# Design review: a minibinder against an LXG domain-containing protein

The binder covered a largely helical surface of an LXG domain-containing protein from Bacillaceae. Aliphatic and aromatic side chains made up much of that surface, with charged residues toward its edges. The starting design, 73 residues long, laid two helices across it.

Target sequence: MDNHNLEQIAEFGAWTQAFGTIASAISSTPNLPLPETLLEDLNIIGNTLQATGNAVLVDTTVPADLSSVGNAVQSIGNSTVLVGLLLHYSETRKELLNIQGNLLQALGGGISVAFVYGQTPTEVQVLNLYGNLLQTIGNSIQSIAGFIELKRDEDTSELNAVGSWIQAVGSVLSAIGQSIDTQSNENEKNRDQEDLYFYRLPHTSVFNKD

Starting binder sequence: SEEAREKFLKKLFREAVKFMKDLPKALEEILEEIDDDDDGDDGDDDEEVDKVMKEFLEALKAQEKFYESLEKK

The predicted pose of the binder on its target:
Amino acid sequence: MDNHNLEQIAEFGAWTQAFGTIASAISSTPNLPLPETLLEDLNIIGNTLQATGNAVLVDTTVPADLSSVGNAVQSIGNSTVLVGLLLHYSETRKELLNIQGNLLQALGGGISVAFVYGQTPTEVQVLNLYGNLLQTIGNSIQSIAGFIELKRDEDTSELNAVGSWIQAVGSVLSAIGQSIDTQSNENEKNRDQEDLYFYRLPHTSVFNKD
Amino acid sequence: SEEAREKFLKKLFREAVKFMKDLPKALEEILEEIDDDDDGDDGDDDEEVDKVMKEFLEALKAQEKFYESLEKK
């Protein structure tokens, strides 16, 4: 499979995941003048997009590395939340699935931070580092909010919303980093094709004289 | 300025890493509060919640050393 094609698919996966976090962040924001059913649908759509985007990112990593492990764990986390949203469980079990899903995402994000930290620093790697770190923090805050609500029976919707928006900011930073990578690889591909065309001329190279 | 931007980013990085380093302790403290409030009448659900949270706490503790190493840089 062509690396340039994989980078385009990865860009799609990254932005799909980012839009998913924004949809979930909107659904988490208290006191919006929107129907409760619309907010619930946004959260379902948001987690579906996140799970899909993270899974796409896993599939575009060849060979697999720590970033693919991190993205796989995050996709499982998104799916765990989604199971609680879609299936008929008690409110306690739905909240437990939400906590578990966000903790899985935070753990996956930590794996991704470790991978990115081991990379050579570039503008893209700085975006990826801060993006994954913010996503990890955002998911951790959402887990804390859910845990406090479950154990203390307190309304933590504002704390949860703060976590959701931090996650969304982080995911957008990572998606921007992926877009920069994809554009750089497109430019490299075009240059390589020009070089290949030059070497395919019917004459031998300058070095084949006499 | 370039110096002000670099200083801000370094501070942000340190605070974010510190948050992740301290996370397992925060969750552990919340778990211990729950044990004091348990009157025992709901049994199985509370034990399952506690068990799952303790398993995730151990996983977060596995990452703690990594974040601690980042904080020192």

Nothing was measured: every structure and outcome here came from computational prediction. Each candidate carried one binder mutation and was compared with the incumbent, the best design up to that point.

## Alanine 59 to isoleucine

Against the starting design, the predicted outcome for alanine 59 to isoleucine was a loss. In the binder's second helix, alanine had rested against the target's Leu107, which isoleucine only grazed. The branched side chain may have fitted poorly, and alanine stayed.

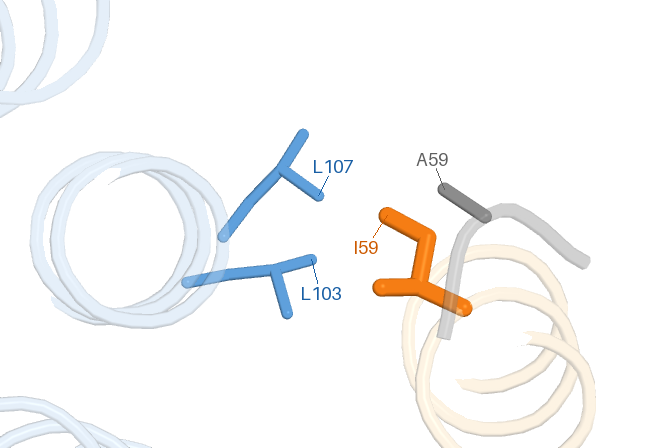
Alanine 59 to isoleucine near Leu103 and Leu107, with the old side chain gray, the new one orange and target residues blue. Only one of the repeated predictions is pictured each time, with dashes for its possible hydrogen bonds; the description keeps to bonds found in a majority of the models.

## Methionine 20 to serine

Methionine 20 to serine amounted to a severe downgrade in predicted binding. From the first helix, methionine had lain against the target's Thr136 and Ile137; with serine, no reliable binding position emerged. A short, polar side chain probably could not replace that nonpolar contact, so methionine remained.

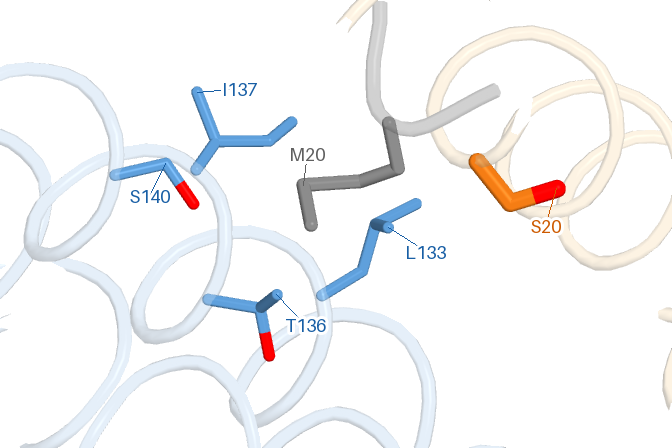
Methionine 20 to serine, with the target's Leu133, Thr136, Ile137 and Ser140.

## Leucine 12 to histidine

The leucine 12 to histidine candidate gained a great deal of predicted affinity and became the incumbent. Leucine, in the first helix, had simply leaned on the target's Tyr130. Histidine kept that contact, added a hydrogen bond to the tyrosine and reached Val126.

The binder also shifted. Its Leu9 and Phe13 left Tyr130, Leu9 settled against the target's Pro121 and Thr122, and its Arg5 formed a salt bridge with the target's Glu123. A ring able to both pack and hydrogen-bond plausibly suited tyrosine, though the new seating may have supplied part of the gain.

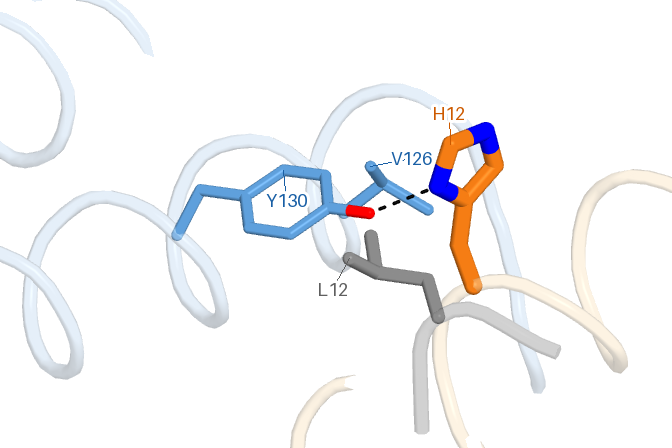
Leucine 12 to histidine beside the target's Val126 and Tyr130, with the old binder laid onto the new pose.

## Methionine 20 to valine

Swapped into the incumbent, methionine 20 to valine sharply impaired modelled binding and was dropped. In the shifted pose, methionine spanned the target's Val113, Leu133 and Thr136. Valine fell short of Thr136, and the binder's His12 lost the target's Val126. Taken with serine, this suggested that the position needed reach as well as nonpolar character.

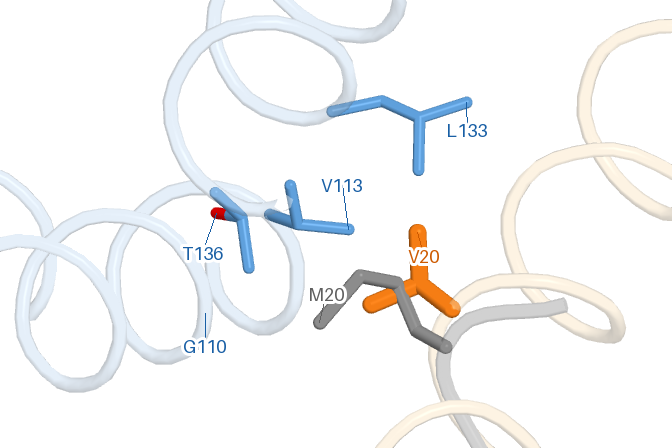
Methionine 20 to valine among the target's Gly110, Val113, Leu133 and Thr136.

## Valine 17 to glutamine

Valine 17 to glutamine was predicted to bind more weakly than the incumbent, which stood. Glutamine preserved this first-helix position's contact with the target's Tyr117 and added Leu129, but the binder's Phe13 lost Tyr117 and its His12 lost Val126. A polar amide may have been an awkward neighbor for this hydrophobic patch.

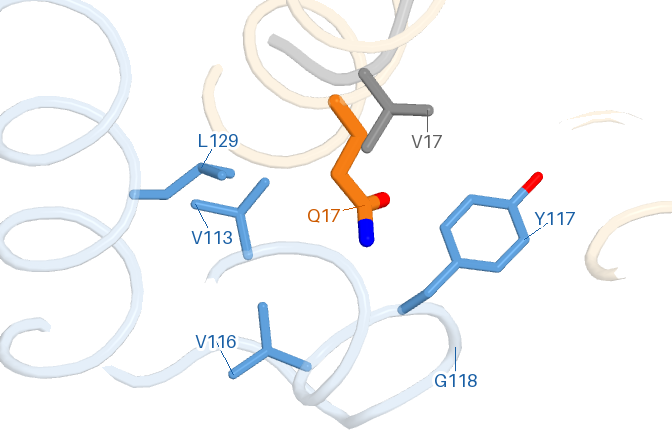
Valine 17 to glutamine, with the target's Val113, Val116, Tyr117 and Leu129.

## Tyrosine 67 to phenylalanine

For tyrosine 67 to phenylalanine, the computed result was a gain in binding, and the mutation was carried forward. Tyrosine, late in the second helix, had touched the target's Gly110 and hydrogen-bonded to its backbone. Phenylalanine gave up that bond but lay against both Gly110 and Ala114, while the binder's Leu70 gained contact with the target's Tyr117. Without a hydroxyl, the ring probably settled better over these small residues.

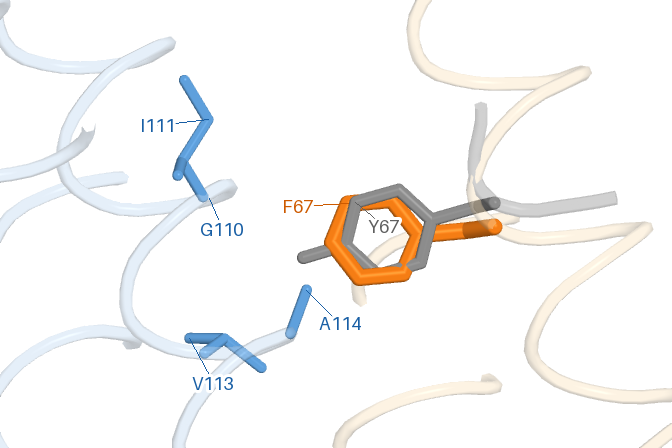
Tyrosine 67 to phenylalanine over the target's Gly110, Ile111, Val113 and Ala114.

## Aspartate 50 to asparagine

Aspartate 50 to asparagine was essentially neutral for predicted binding and was not adopted. A salt bridge from the second helix to the target's Lys151 became a hydrogen bond. The charge seemed dispensable, perhaps because other binder aspartates also paired with that lysine.

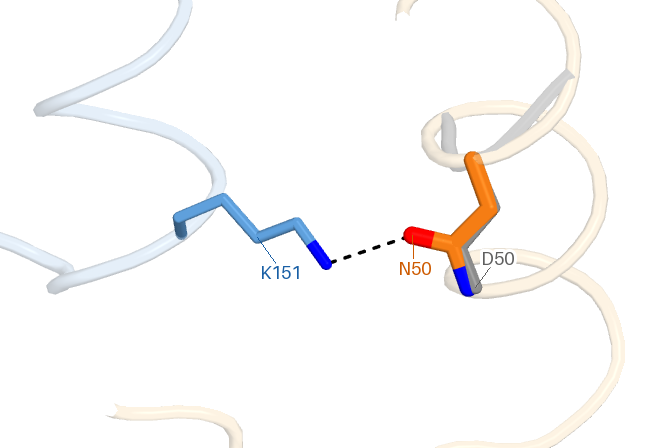
Aspartate 50 to asparagine beside the target's Lys151.

## Phenylalanine 56 to leucine

The phenylalanine 56 to leucine candidate lost much of its expected affinity and was set aside. From the middle of the second helix, phenylalanine had contacted the target's Ile99, Leu103, Ser143 and Phe147. Leucine retained only Leu103. Although hydrophobic, it apparently lacked the breadth to bridge these target helices.

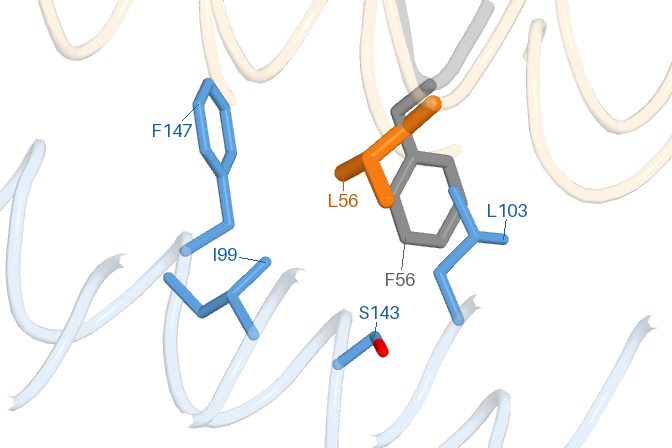
Phenylalanine 56 to leucine among the target's Ile99, Leu103, Ser143 and Phe147.

## Isoleucine 34 to leucine

Introducing isoleucine 34 to leucine left modelled binding about the same, so isoleucine stayed. Late in the first helix, both side chains touched the target's Ile148, and leucine traded Lys151 for Phe147 and Arg152. Either aliphatic shape appeared to serve.

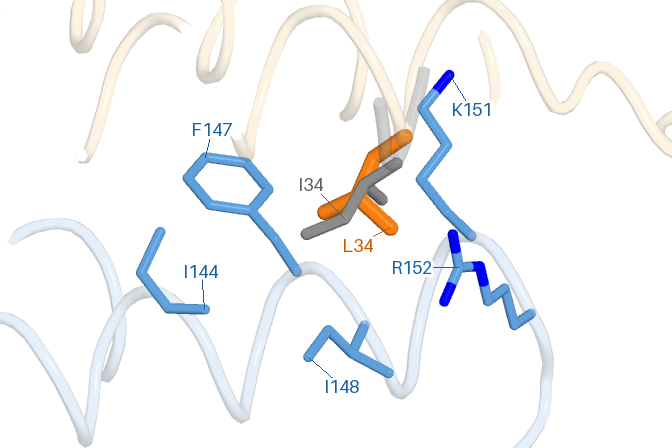
Isoleucine 34 to leucine, with the target's Phe147, Ile148, Lys151 and Arg152.

## Leucine 9 to phenylalanine

Next to the incumbent, leucine 9 to phenylalanine came out weaker in predicted binding and was discarded. The ring kept leucine's contacts with the target's Pro121, Thr122 and Glu123 and added Val126. However, the binder's His12 lost Val126, and its Arg5 lost the salt bridge to Glu123. The extra bulk seemed to come at the expense of its first-helix neighbors.

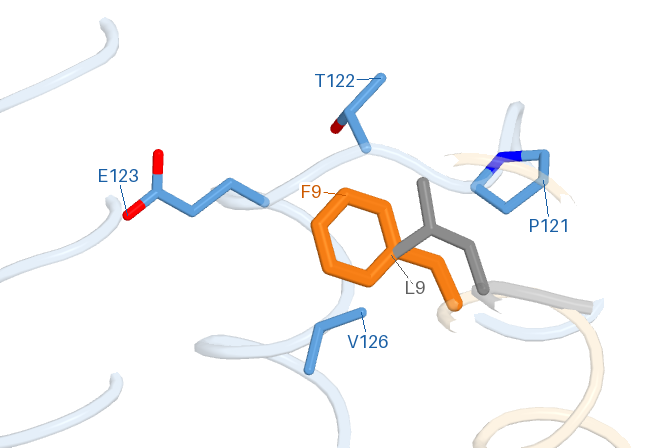
Leucine 9 to phenylalanine against the target's Pro121, Thr122, Glu123 and Val126.

## Aspartate 37 to glutamate

The predicted outcome for aspartate 37 to glutamate was a wash, leaving the incumbent in place. At the end of the first helix, glutamate preserved the salt bridge to the target's Arg152 without aspartate's close packing. Either length of acid seemed adequate.

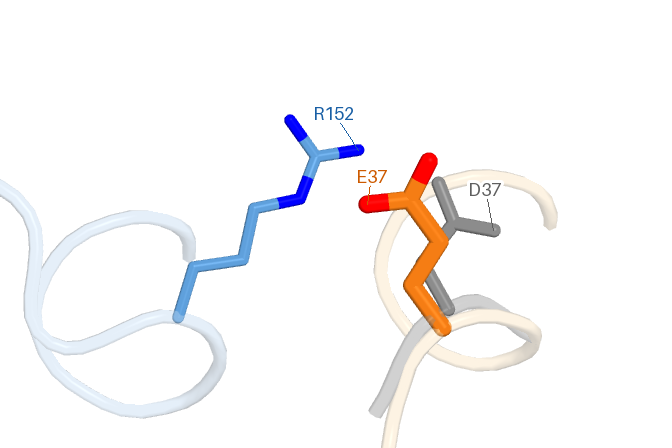
Aspartate 37 to glutamate beside the target's Arg152.

## Glutamate 33 to leucine

Glutamate 33 to leucine counted as neutral for computed binding and was not kept. This first-helix glutamate had formed a salt bridge with the target's Arg152 in the starting design, but only brushed it in the incumbent. Leucine did no more, so there was probably little to lose.

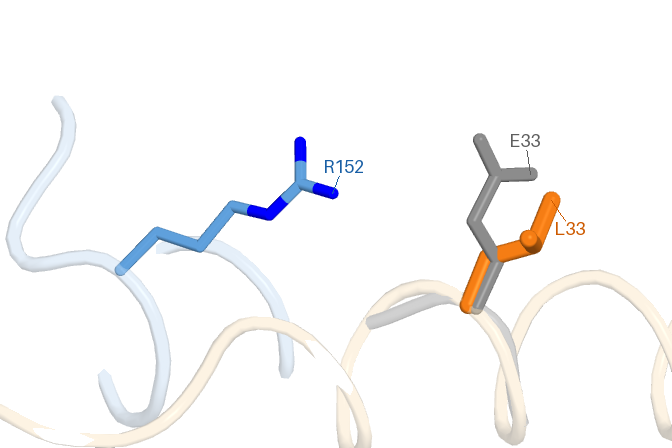
Glutamate 33 to leucine near the target's Arg152.

## Phenylalanine 66 to leucine

The phenylalanine 66 to leucine candidate roughly kept its predicted affinity but did not replace the incumbent. Phenylalanine, in the second helix, had rested on the target's Ala114, which leucine scarcely reached. The binder's Met20 also lost the target's Val113. The contacts did not explain why these losses were tolerated.

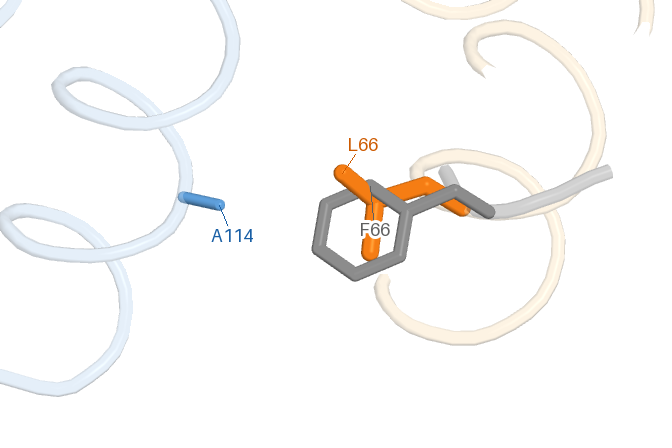
Phenylalanine 66 to leucine near the target's Ala114.

## Aspartate 38 to glycine

Placed in the incumbent, aspartate 38 to glycine made no real difference to modelled binding, and aspartate remained. Glycine removed a salt bridge and most of the contact between this loop position and the target's Lys151. As at position 50, the remaining acids may have sufficed.

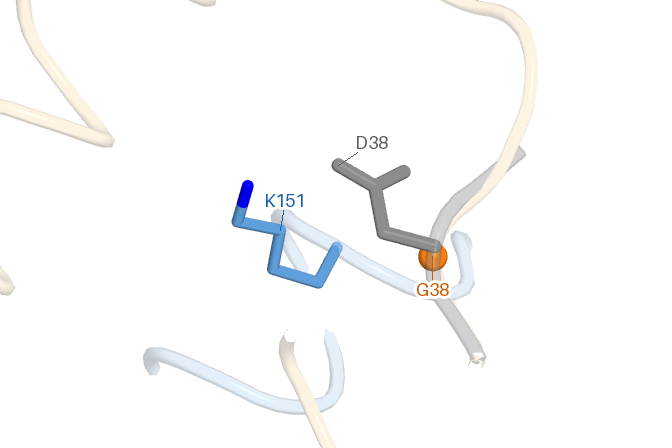
Aspartate 38 to glycine beside the target's Lys151.

## Valine 49 to methionine

Valine 49 to methionine was far weaker than the incumbent in predicted binding and was rejected. Valine, in the second helix, had sat among the target's Leu96, Leu150 and Lys151. Methionine kept these partners and added Phe147, while the binder's Met53 lost Lys151. Crowding was a possible cause, but the contacts alone did not account for so large a drop.

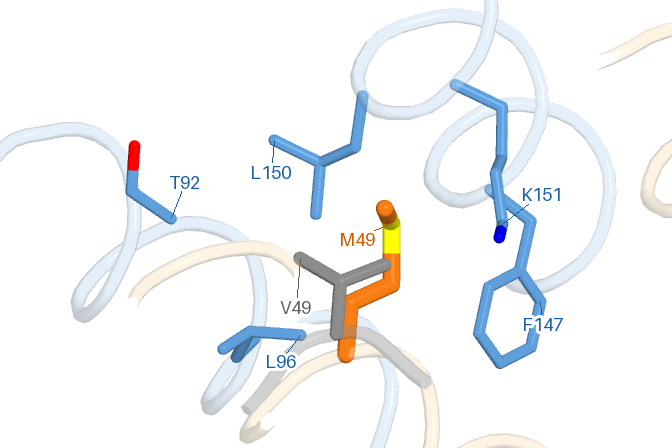
Valine 49 to methionine among the target's Leu96, Phe147, Leu150 and Lys151.

## The best design

The best design combined leucine 12 to histidine with tyrosine 67 to phenylalanine. It was predicted to bind far better than the start, with a confidently modelled interface.

Final binder sequence: SEEAREKFLKKHFREAVKFMKDLPKALEEILEEIDDDDDGDDGDDDEEVDKVMKEFLEALKAQEKFFESLEKK

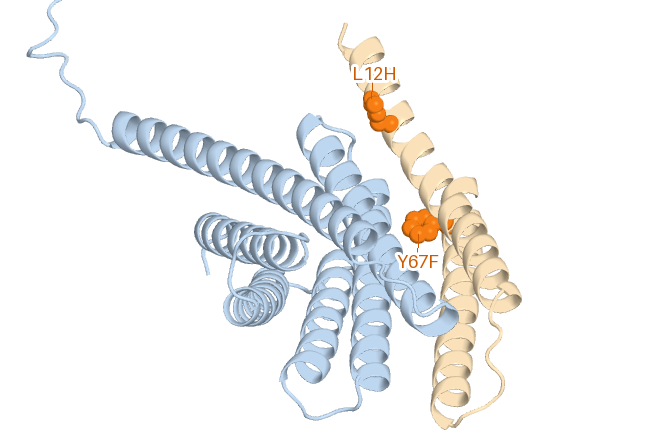
The whole final complex, with the target pale blue, the binder pale orange and side chains that differ from the start as orange spheres.

## What this target wants from a binder

The predictions favored a long nonpolar side chain at binder position 20, spanning the target's Val113, Leu133 and Thr136, and a broad aromatic ring at 56, reaching from Ile99 to Phe147. They also favored histidine at 12, hydrogen-bonded to the target's Tyr130, and phenylalanine at 67, over its Gly110 and Ala114. Binder Phe13 lay extensively against the target from Val116 to Leu129, but went untested.

Acids facing the target's Lys151 and Arg152 tolerated the individual changes tried, as did binder positions 34 and 66. The predictions argued against shrinking binder residues 20 or 56, enlarging Leu9, Val49 or Ala59, and putting a longer polar side chain at 17. Reaching an additional target residue was no assurance of better predicted binding, especially when neighboring contacts were lost.